A proline, set just after a glycine in a loop, was the landmark of our site, with helices and strands supplying the surface around it. The target was a DUF5085 domain-containing protein from Bacillales, and the binder was a nanobody.

Here was the target: MINPNDHIRYTNVISRKYRFHYQDMEKVMTDFLNDIVKIKASIKGPMYYSINNVPLDEIINGEVFIPVNQDSLEIMDDMYFHSYFSIENMISLCLSSSNFERDTEIAYKMLIDYMEHNGLTQVTPIFHVLSGDETLHYIYIKIGVFKEDFL

And here was the starting binder: EVQLLESGGGEVQPGGSLRLSCAASGFTFSKYLSSWYRQAPGKQREWVSTISTGGDTAYAESVKGRFTISRDNAKNTLYLQMSSLRAEDTAVYYCATYHLWSGGPDGDDFLYWGQGTLVTVKP

A model of the two together, with the target as the first chain:
């Protein structure tokens, strides 16, 4: 079920851009987390990532994000520090699946169709917020939107 | 069920030492970042130290050189060796762990926490 009124709100977010095969997602996220420790940051929120478009192949060009407790610190050359990261007007869909590749494509189509039927324009990349627990994994797929005026 | 249980707190004189332990159950400890936090009365919880999945360590400046974080994956236990203790180290110490799939639908509970263990450094 699509949530028509969602958001992303975090302070002190560190991010890094990655290009990777989707099967390597956990390796990429583990690499990022290990580097967060090396820069002496401590984690304050969930890891999330963005992609610009639905990929035509299995390669993701994206950015990985994590909120940290530090409001300033020295970061690696390929990292970015965001004092705040806020997107207020989002639609989202919660995905729990044993086949995230296939079901993510279905979820993207559902969100795109929803935007078309409701007069919404995408204004952000597609975001994926990781959630769940050790045994049950969820992804919240979130897109920032703007509602067109009817004149 | 994920559980974290701290032990080893107590009263100690300035300059003394304590070793805190955090026993973990319900998950594979070696796959996650593990941290110690502390909270003094009337203050916000503050980060103390982290150990990564690869064994890299980081410390808050206030404890660097005095505290050592370590992990025994076979015993599924996290440790904090504290030495040269000072009055300002008095706090409840919490074990915390982070995994990729942490958090709920509300999105704010990203660490699993223990119940805490009190460390008191007498004046």
């Amino acid at each position: 079920m699509i949530n028509p009124n969602d958001h992303i709100r975090y302070t002190n977010v560190i991010s890094r851009k990655y290009r990777f095969h989707y099967q390597d997602m956990e390796k990429v996220m583990t690499d990022f987390l290990n580097d967060i420790v090396k820069i002496k940051a401590s984690i304050k929120g969930p890891m999330y990532y963005s992609i610009n478009n639905v990929p035509l192949d299995e390669i993701i060009n994206g950015e990985v994000f994590i909120p940290v407790n530090q409001d300033s610190l020295e970061i690696m050359d390929d990292m970015y520090f965001h004092s705040y990261f806020s997107i207020e007007n989002m639609i989202s869909l919660c995905l729990s699946s044993s086949n995230f590749e296939r079901d993510t494509e279905i979820a993207y189509k559902m969100l795109i169709d929803y935007m078309e039927h409701n007069g919404l324009t995408q204004v952000t990349p597609i975001f994926h917020v990781l959630s769940g627990d050790e045994t049950l994994h969820y992804i919240y797929i979130k897109i920032g939107v703007f509602k067109e005026d009817f004149l | 069920e994920v559980q974290l249980l701290e032990s080893g707190g107590g009263e100690v004189q300035p300059g003394g030492s304590l070793r805190l332990s955090c026993a973990a159950s319900g998950f594979t400890f070696s796959k996650y970042l593990s941290s110690w936090y502390r909270q003094a009365p009337g203050k916000q919880r503050e980060w103390v130290s982290t150990i990564s999945t690869g064994g890299d360590t980081a410390y808050a400046e206030s404890v660097k050189g005095r505290f050592t974080i370590s992990r025994d994956n076979a015993k599924n236990t996290l440790y904090l060796q504290m030495s040269s203790l000072r009055a300002e180290d008095t706090a409840v110490y919490y074990c915390a762990t982070y995994h990729l799939w942490s958090g709920g639908p509300d999105g704010d509970d990203f660490l699993y926490w223990g119940q805490g263990t009190l460390v008191t450094v007498k004046p």

Every structure and binding outcome was computed, not measured. Each mutant was built from, and compared with, the best design so far, which I'll call the reference. Substitutions were always in the binder, and the residues they touched were the target's.

## L33W/H99N/W101N

We began with binder Leu33 resting on the target's own Leu33 and Val37. His99 grazed Asp133 and Glu134, while Trp101 nestled among residues including Phe100, Leu130, His137 and Ile139. Of the two designs, the better predicted binder was the reference, by far. The mutant found no reliable pose; losing tryptophan's broad ring was one plausible cause.

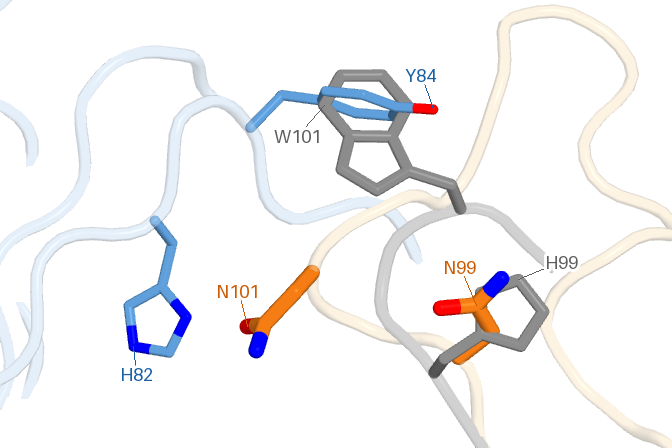
W101N and H99N near target His82 and Tyr84, the old binder overlaid on the new pose, with old side chains gray, new ones orange and target residues blue. Only one of the repeated predictions is pictured each time, with dashes for its possible hydrogen bonds; the text follows the consensus of the predictions, so the two can differ.

## F110Y/L111F

In CDR3, Phe110 lay along Lys44, Gly45 and Pro46, and Leu111 had no regular partner. This mutant's predicted binding was stronger, so it became the reference. Tyr110 covered Gly45 and Pro46, and Phe111 brushed Ile43, small shifts that hardly explained the gain.

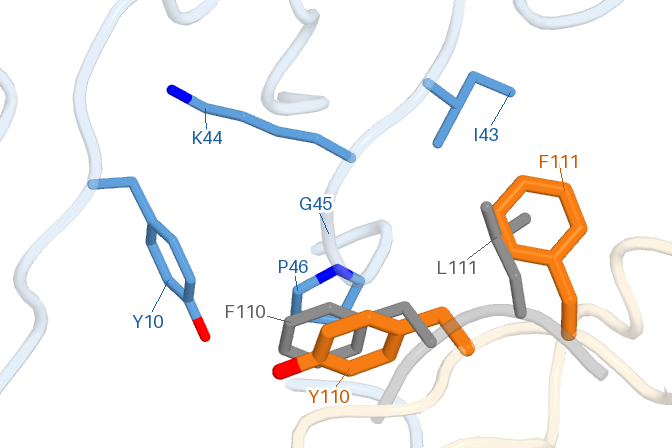
F110Y/L111F beside target Tyr10 and Ile43 through Pro46.

## P105R/F111L

Pro105 only skimmed Tyr140, as Phe111 did Ile43. This pair weakened predicted affinity. No pose was trustworthy, but losing either proline's rigidity or the new aromatic ring may have unsettled CDR3.

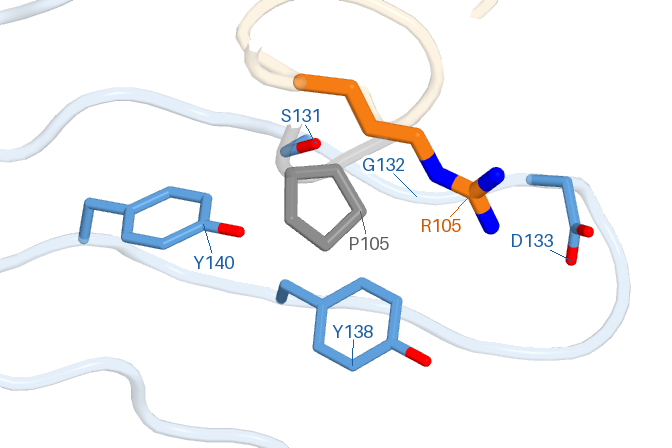
P105R near target Ser131, Tyr138 and Tyr140.

## G54F/Y98W/Y110H

Gly54, in CDR2, just reached Asn34, and Tyr110 covered Gly45 and Pro46. Tyr98 sat against target Leu33, Ile43 and Ile66, hydrogen-bonding to the backbone of Gly45 and Met47. For predicted binding, the combination was severely detrimental. The pose was uncertain, though tryptophan probably could not reproduce tyrosine's hydrogen bonds.

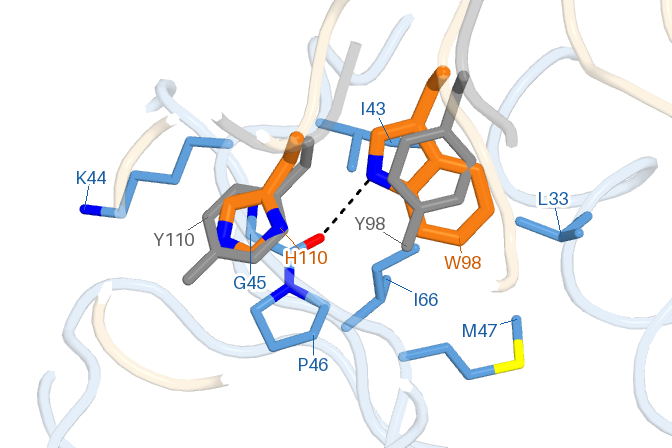
Y98W and Y110H among target Leu33, Ile43, Gly45 and Pro46.

## Y32H/G54E

By now Tyr32, in CDR1, had no lasting contact, and Gly54 still grazed Asn34. The mutant outperformed the reference in the predictions and replaced it. His32 stayed free, Glu54 leaned on Asn34, and binder Tyr98 left Ile66. A side chain reaching the helix may have helped, but neither substitution was tested alone.

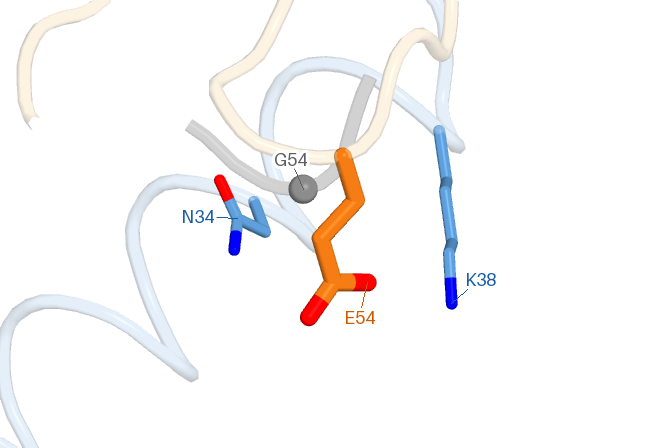
G54E beside target Asn34 and Lys38.

## S52E/Y98W/G103A

Ser52 sat against Asn34 and Val37, Tyr98 bonded to Gly45 and Met47, and Gly103 paired backbones with Gly132. With these substitutions, predicted affinity fell sharply. No convincing pose emerged. All three added bulk, so I suspected crowding.

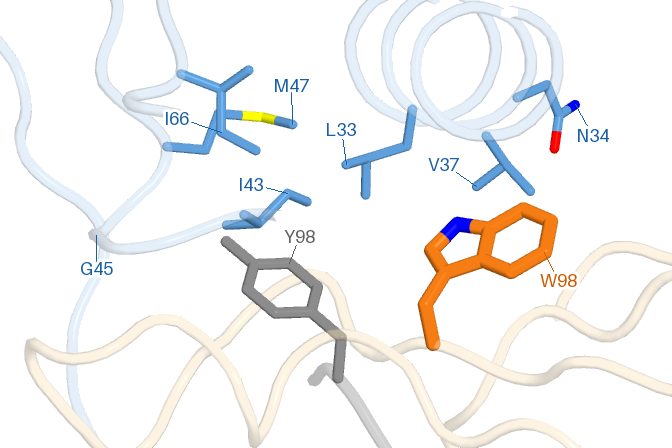
Y98W among target Leu33, Ile43, Gly45 and Met47.

## T53L/Y98F/W101S

Thr53 hydrogen-bonded to Asn34, Tyr98 to Gly45 and Met47, and Trp101 lay across the strands bearing Leu130 and Ile139. Between mutant and reference, the predictions heavily favored the reference. Without a dependable pose, I could only infer a cost from removing the hydroxyls, the large ring, or both.

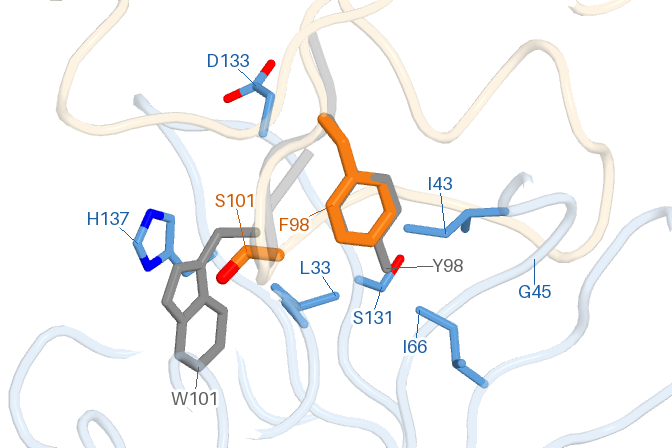
W101S and Y98F with target Ile43, Gly45, Ser131 and His137.

## E54Q/D56V

Back in CDR2, Glu54 touched Asn34 and Asp56 touched Lys38. Computed binding was weaker than the reference's. Gln54 kept its partner and Val56 spread over Asn34, Val37 and Lys38, but binder Ser52 lost its packing and Thr53 a hydrogen bond. Those losses, or removing negative charge near a lysine, may have outweighed the new contacts.

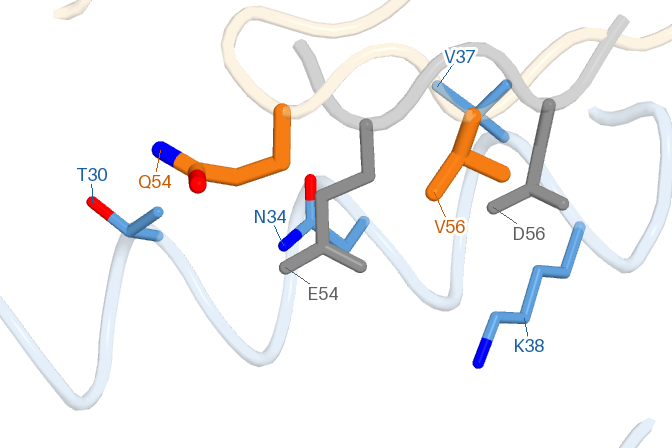
E54Q/D56V along target Asn34, Val37 and Lys38.

## T57S/L100V

Thr57's backbone bonded to Lys40, and Leu100 met Met29, Met47 and Leu130. The pair left predicted affinity about where it was, and the reference stayed. Ser57 merely brushed Val37 and Val100 fell short of Leu130, while binder Trp101 gained Met25. A smaller hydrophobic residue seemed tolerable here.

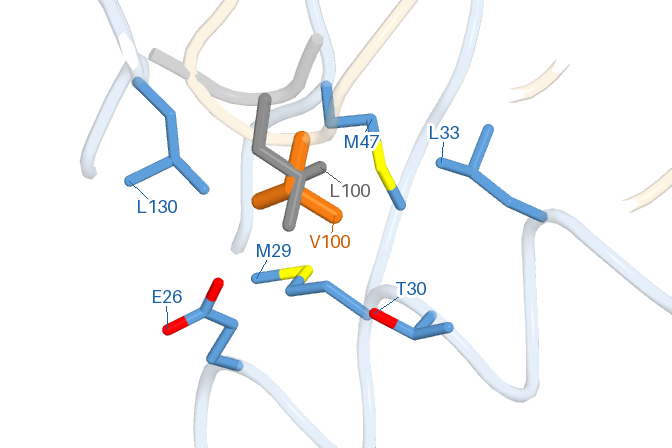
L100V near target Met29, Met47 and Leu130.

## L100E/Y110E

Leu100 occupied that same hydrophobic patch, and Tyr110 rested on Gly45 and Pro46. The glutamates were highly detrimental to modelled binding. No pose was credible, plausibly because these nonpolar surfaces could not repay the cost of stripping water from a charge.

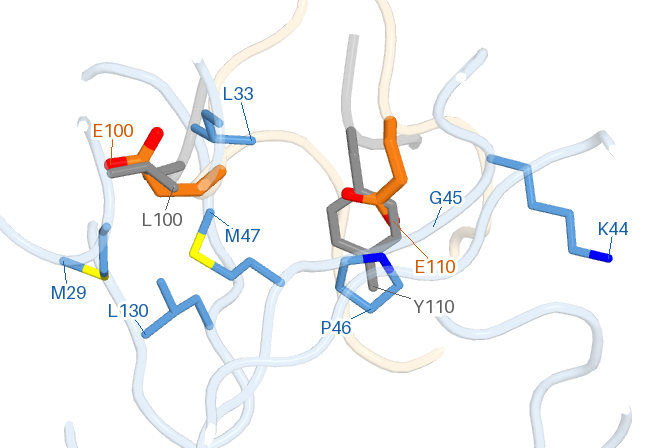
L100E/Y110E with target Met29, Pro46, Met47 and Leu130.

## L100I/Y112A

Leu100 again touched Met29, Met47 and Leu130, while Tyr112 skimmed Asp133 and Glu134. This mutant was predicted to outperform the reference and took its place. Ile100 added Glu26 and Ala112 made no persistent contact; elsewhere, binder Thr28 bonded to Glu134 and Tyr98 packed against Met47. Either isoleucine's shape or the room freed near Glu134 could have helped.

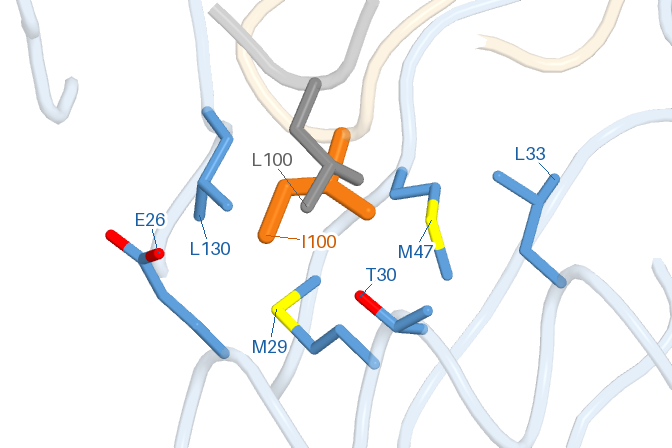
L100I among target Glu26, Met29, Met47 and Leu130.

## L33I/Y110F

Binder Leu33 touched target Leu33, Val37 and Ile43; Tyr110 lay on Lys44 and Gly45, bonding to the lysine's backbone. With both replaced, predicted affinity held steady, and the reference was kept. Ile33 retained only Val37, and Phe110 covered Lys44 through Pro46. The hydroxyl at 110 appeared dispensable.

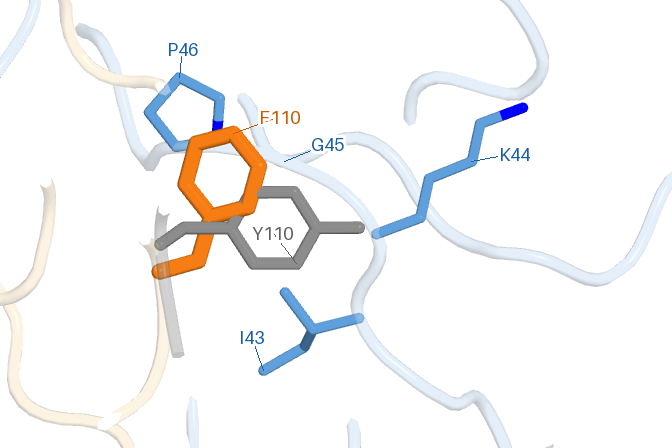
Y110F against target Ile43 through Pro46.

## Y98W/I100Y

Tyr98 still bonded to Gly45 and Met47, and Ile100 contacted Glu26, Met29, Met47 and Leu130. Of the two designs, the reference was expected to bind better. Trp98 packed against target Leu33, Ile43 and Ile66 without the hydrogen bonds, and Tyr100 lost Glu26. Larger rings apparently did not compensate.

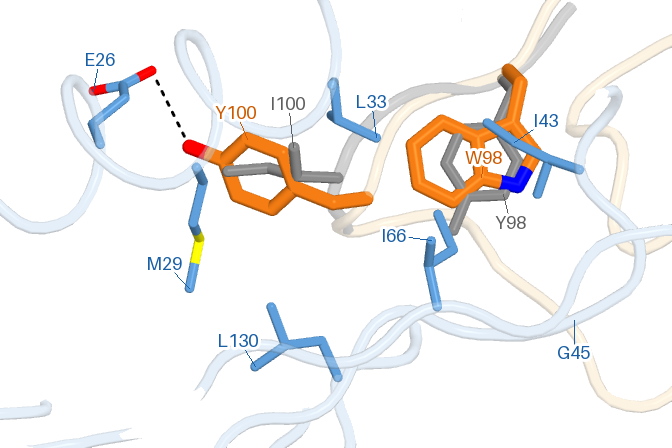
Y98W/I100Y among target Met29, Leu33, Ile43 and Leu130.

## Y98F/W101N

Tyr98 held those same bonds, and Trp101 touched a broad surface including Met25, Phe100, Leu130 and Ile139. Predicted binding was far weaker. Phe98 packed but made no hydrogen bonds; Asn101 bonded to Gly132, Asp133 and His137 but abandoned the hydrophobic partners. Either loss could have mattered.

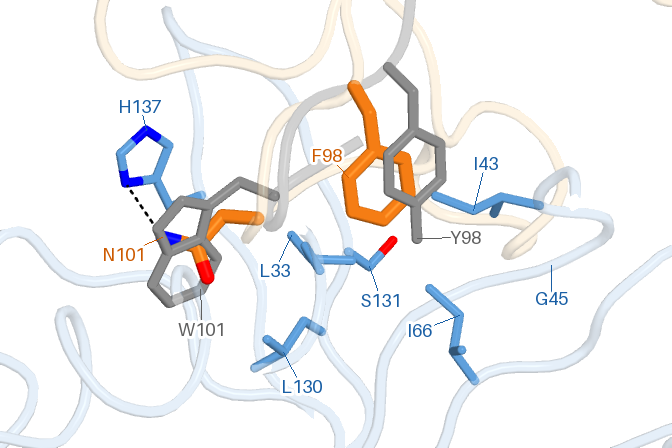
Y98F/W101N with target Ile43, Gly45, Leu130 and His137.

## S52P/E54T/Y110Q

Ser52 touched Asn34 and Val37, Glu54 touched Asn34, and Tyr110 engaged Lys44 and Gly45. These substitutions greatly weakened computed affinity. Pro52 kept its partners, Thr54 bonded to Asn34 as binder Thr53 lost a bond there, and Gln110 lay on Gly45 and Pro46. A strained CDR2 or the missing ring might have been responsible.

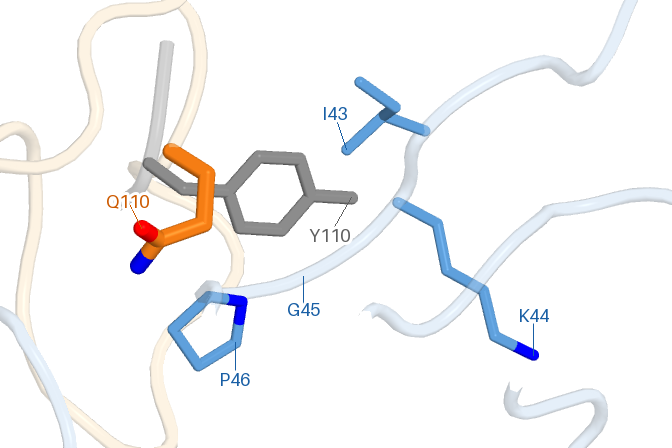
Y110Q beside target Ile43 through Pro46.

## S34M/H99S/F111Y

Neither Ser34 nor His99 consistently touched the target, and Phe111 only grazed Ile43. For predicted binding, this set was beneficial, and it became the reference. Met34 made no stable contact, but Ser99 bonded to Glu134, and Tyr111 packed against Ile43 and bonded to its backbone. These additions probably outweighed binder Thr28's lost bonds to Glu134.

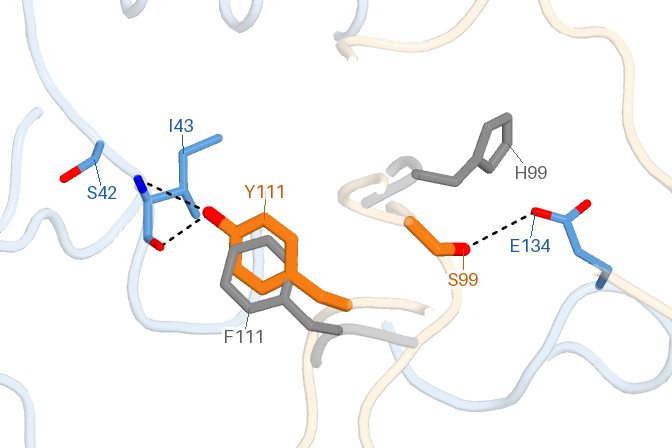
F111Y and H99S with target Ser42, Ile43 and Glu134.

## T53N/W101L

Thr53 bonded to Asn34, and Trp101 rested on Leu130, His137 and Ile139. In the predictions, this mutant badly underperformed the reference. Asn53 still bonded to Asn34, though no longer through its backbone. Leu101 paired backbones with Gly132 and Asp133 but missed Leu130 and Ile139, suggesting that hydrophobicity without tryptophan's reach was insufficient.

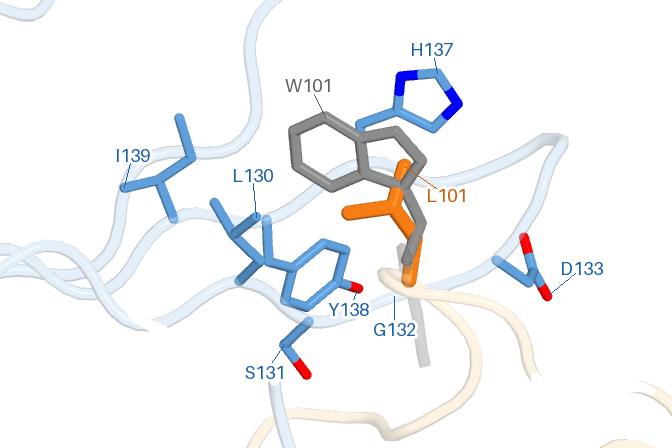
W101L among target Leu130, Gly132, His137 and Ile139.

## What the predictions favored

The best design was therefore the S34M/H99S/F111Y mutant, predicted to bind far better than the start. Altogether it carried Y32H/S34M/G54E/H99S/L100I/F110Y/L111Y/Y112A.

Its sequence was: EVQLLESGGGEVQPGGSLRLSCAASGFTFSKHLMSWYRQAPGKQREWVSTISTEGDTAYAESVKGRFTISRDNAKNTLYLQMSSLRAEDTAVYYCATYSIWSGGPDGDDYYAWGQGTLVTVKP

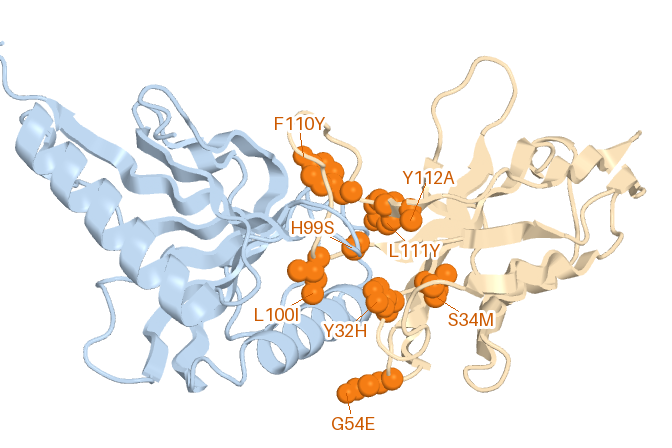
The final complex, target pale blue and binder pale orange, with side chains that differ from the start as orange spheres.

So what did this target want? Substitutions always came in groups, so my answer is an inference. The predictions favored an interface carried by CDR3: tyrosine at 98, bonding to the backbone of target Gly45 and Met47; a branched aliphatic residue at 100, against Met29 and Leu130; and tryptophan at 101, spanning Leu130, His137 and Ile139. They also favored phenylalanine or tyrosine at 110, over our glycine and proline. Tyr111 and Ser99 added hydrogen bonds, while CDR2 met the target helix with Ser52, Thr53 and acidic residues at 54 and 56.

The things to avoid, by these predictions, were replacing binder Tyr98 or Trp101, putting charge or a large ring at 100, putting histidine, glutamine or glutamate at 110, and removing both of those CDR2 acids.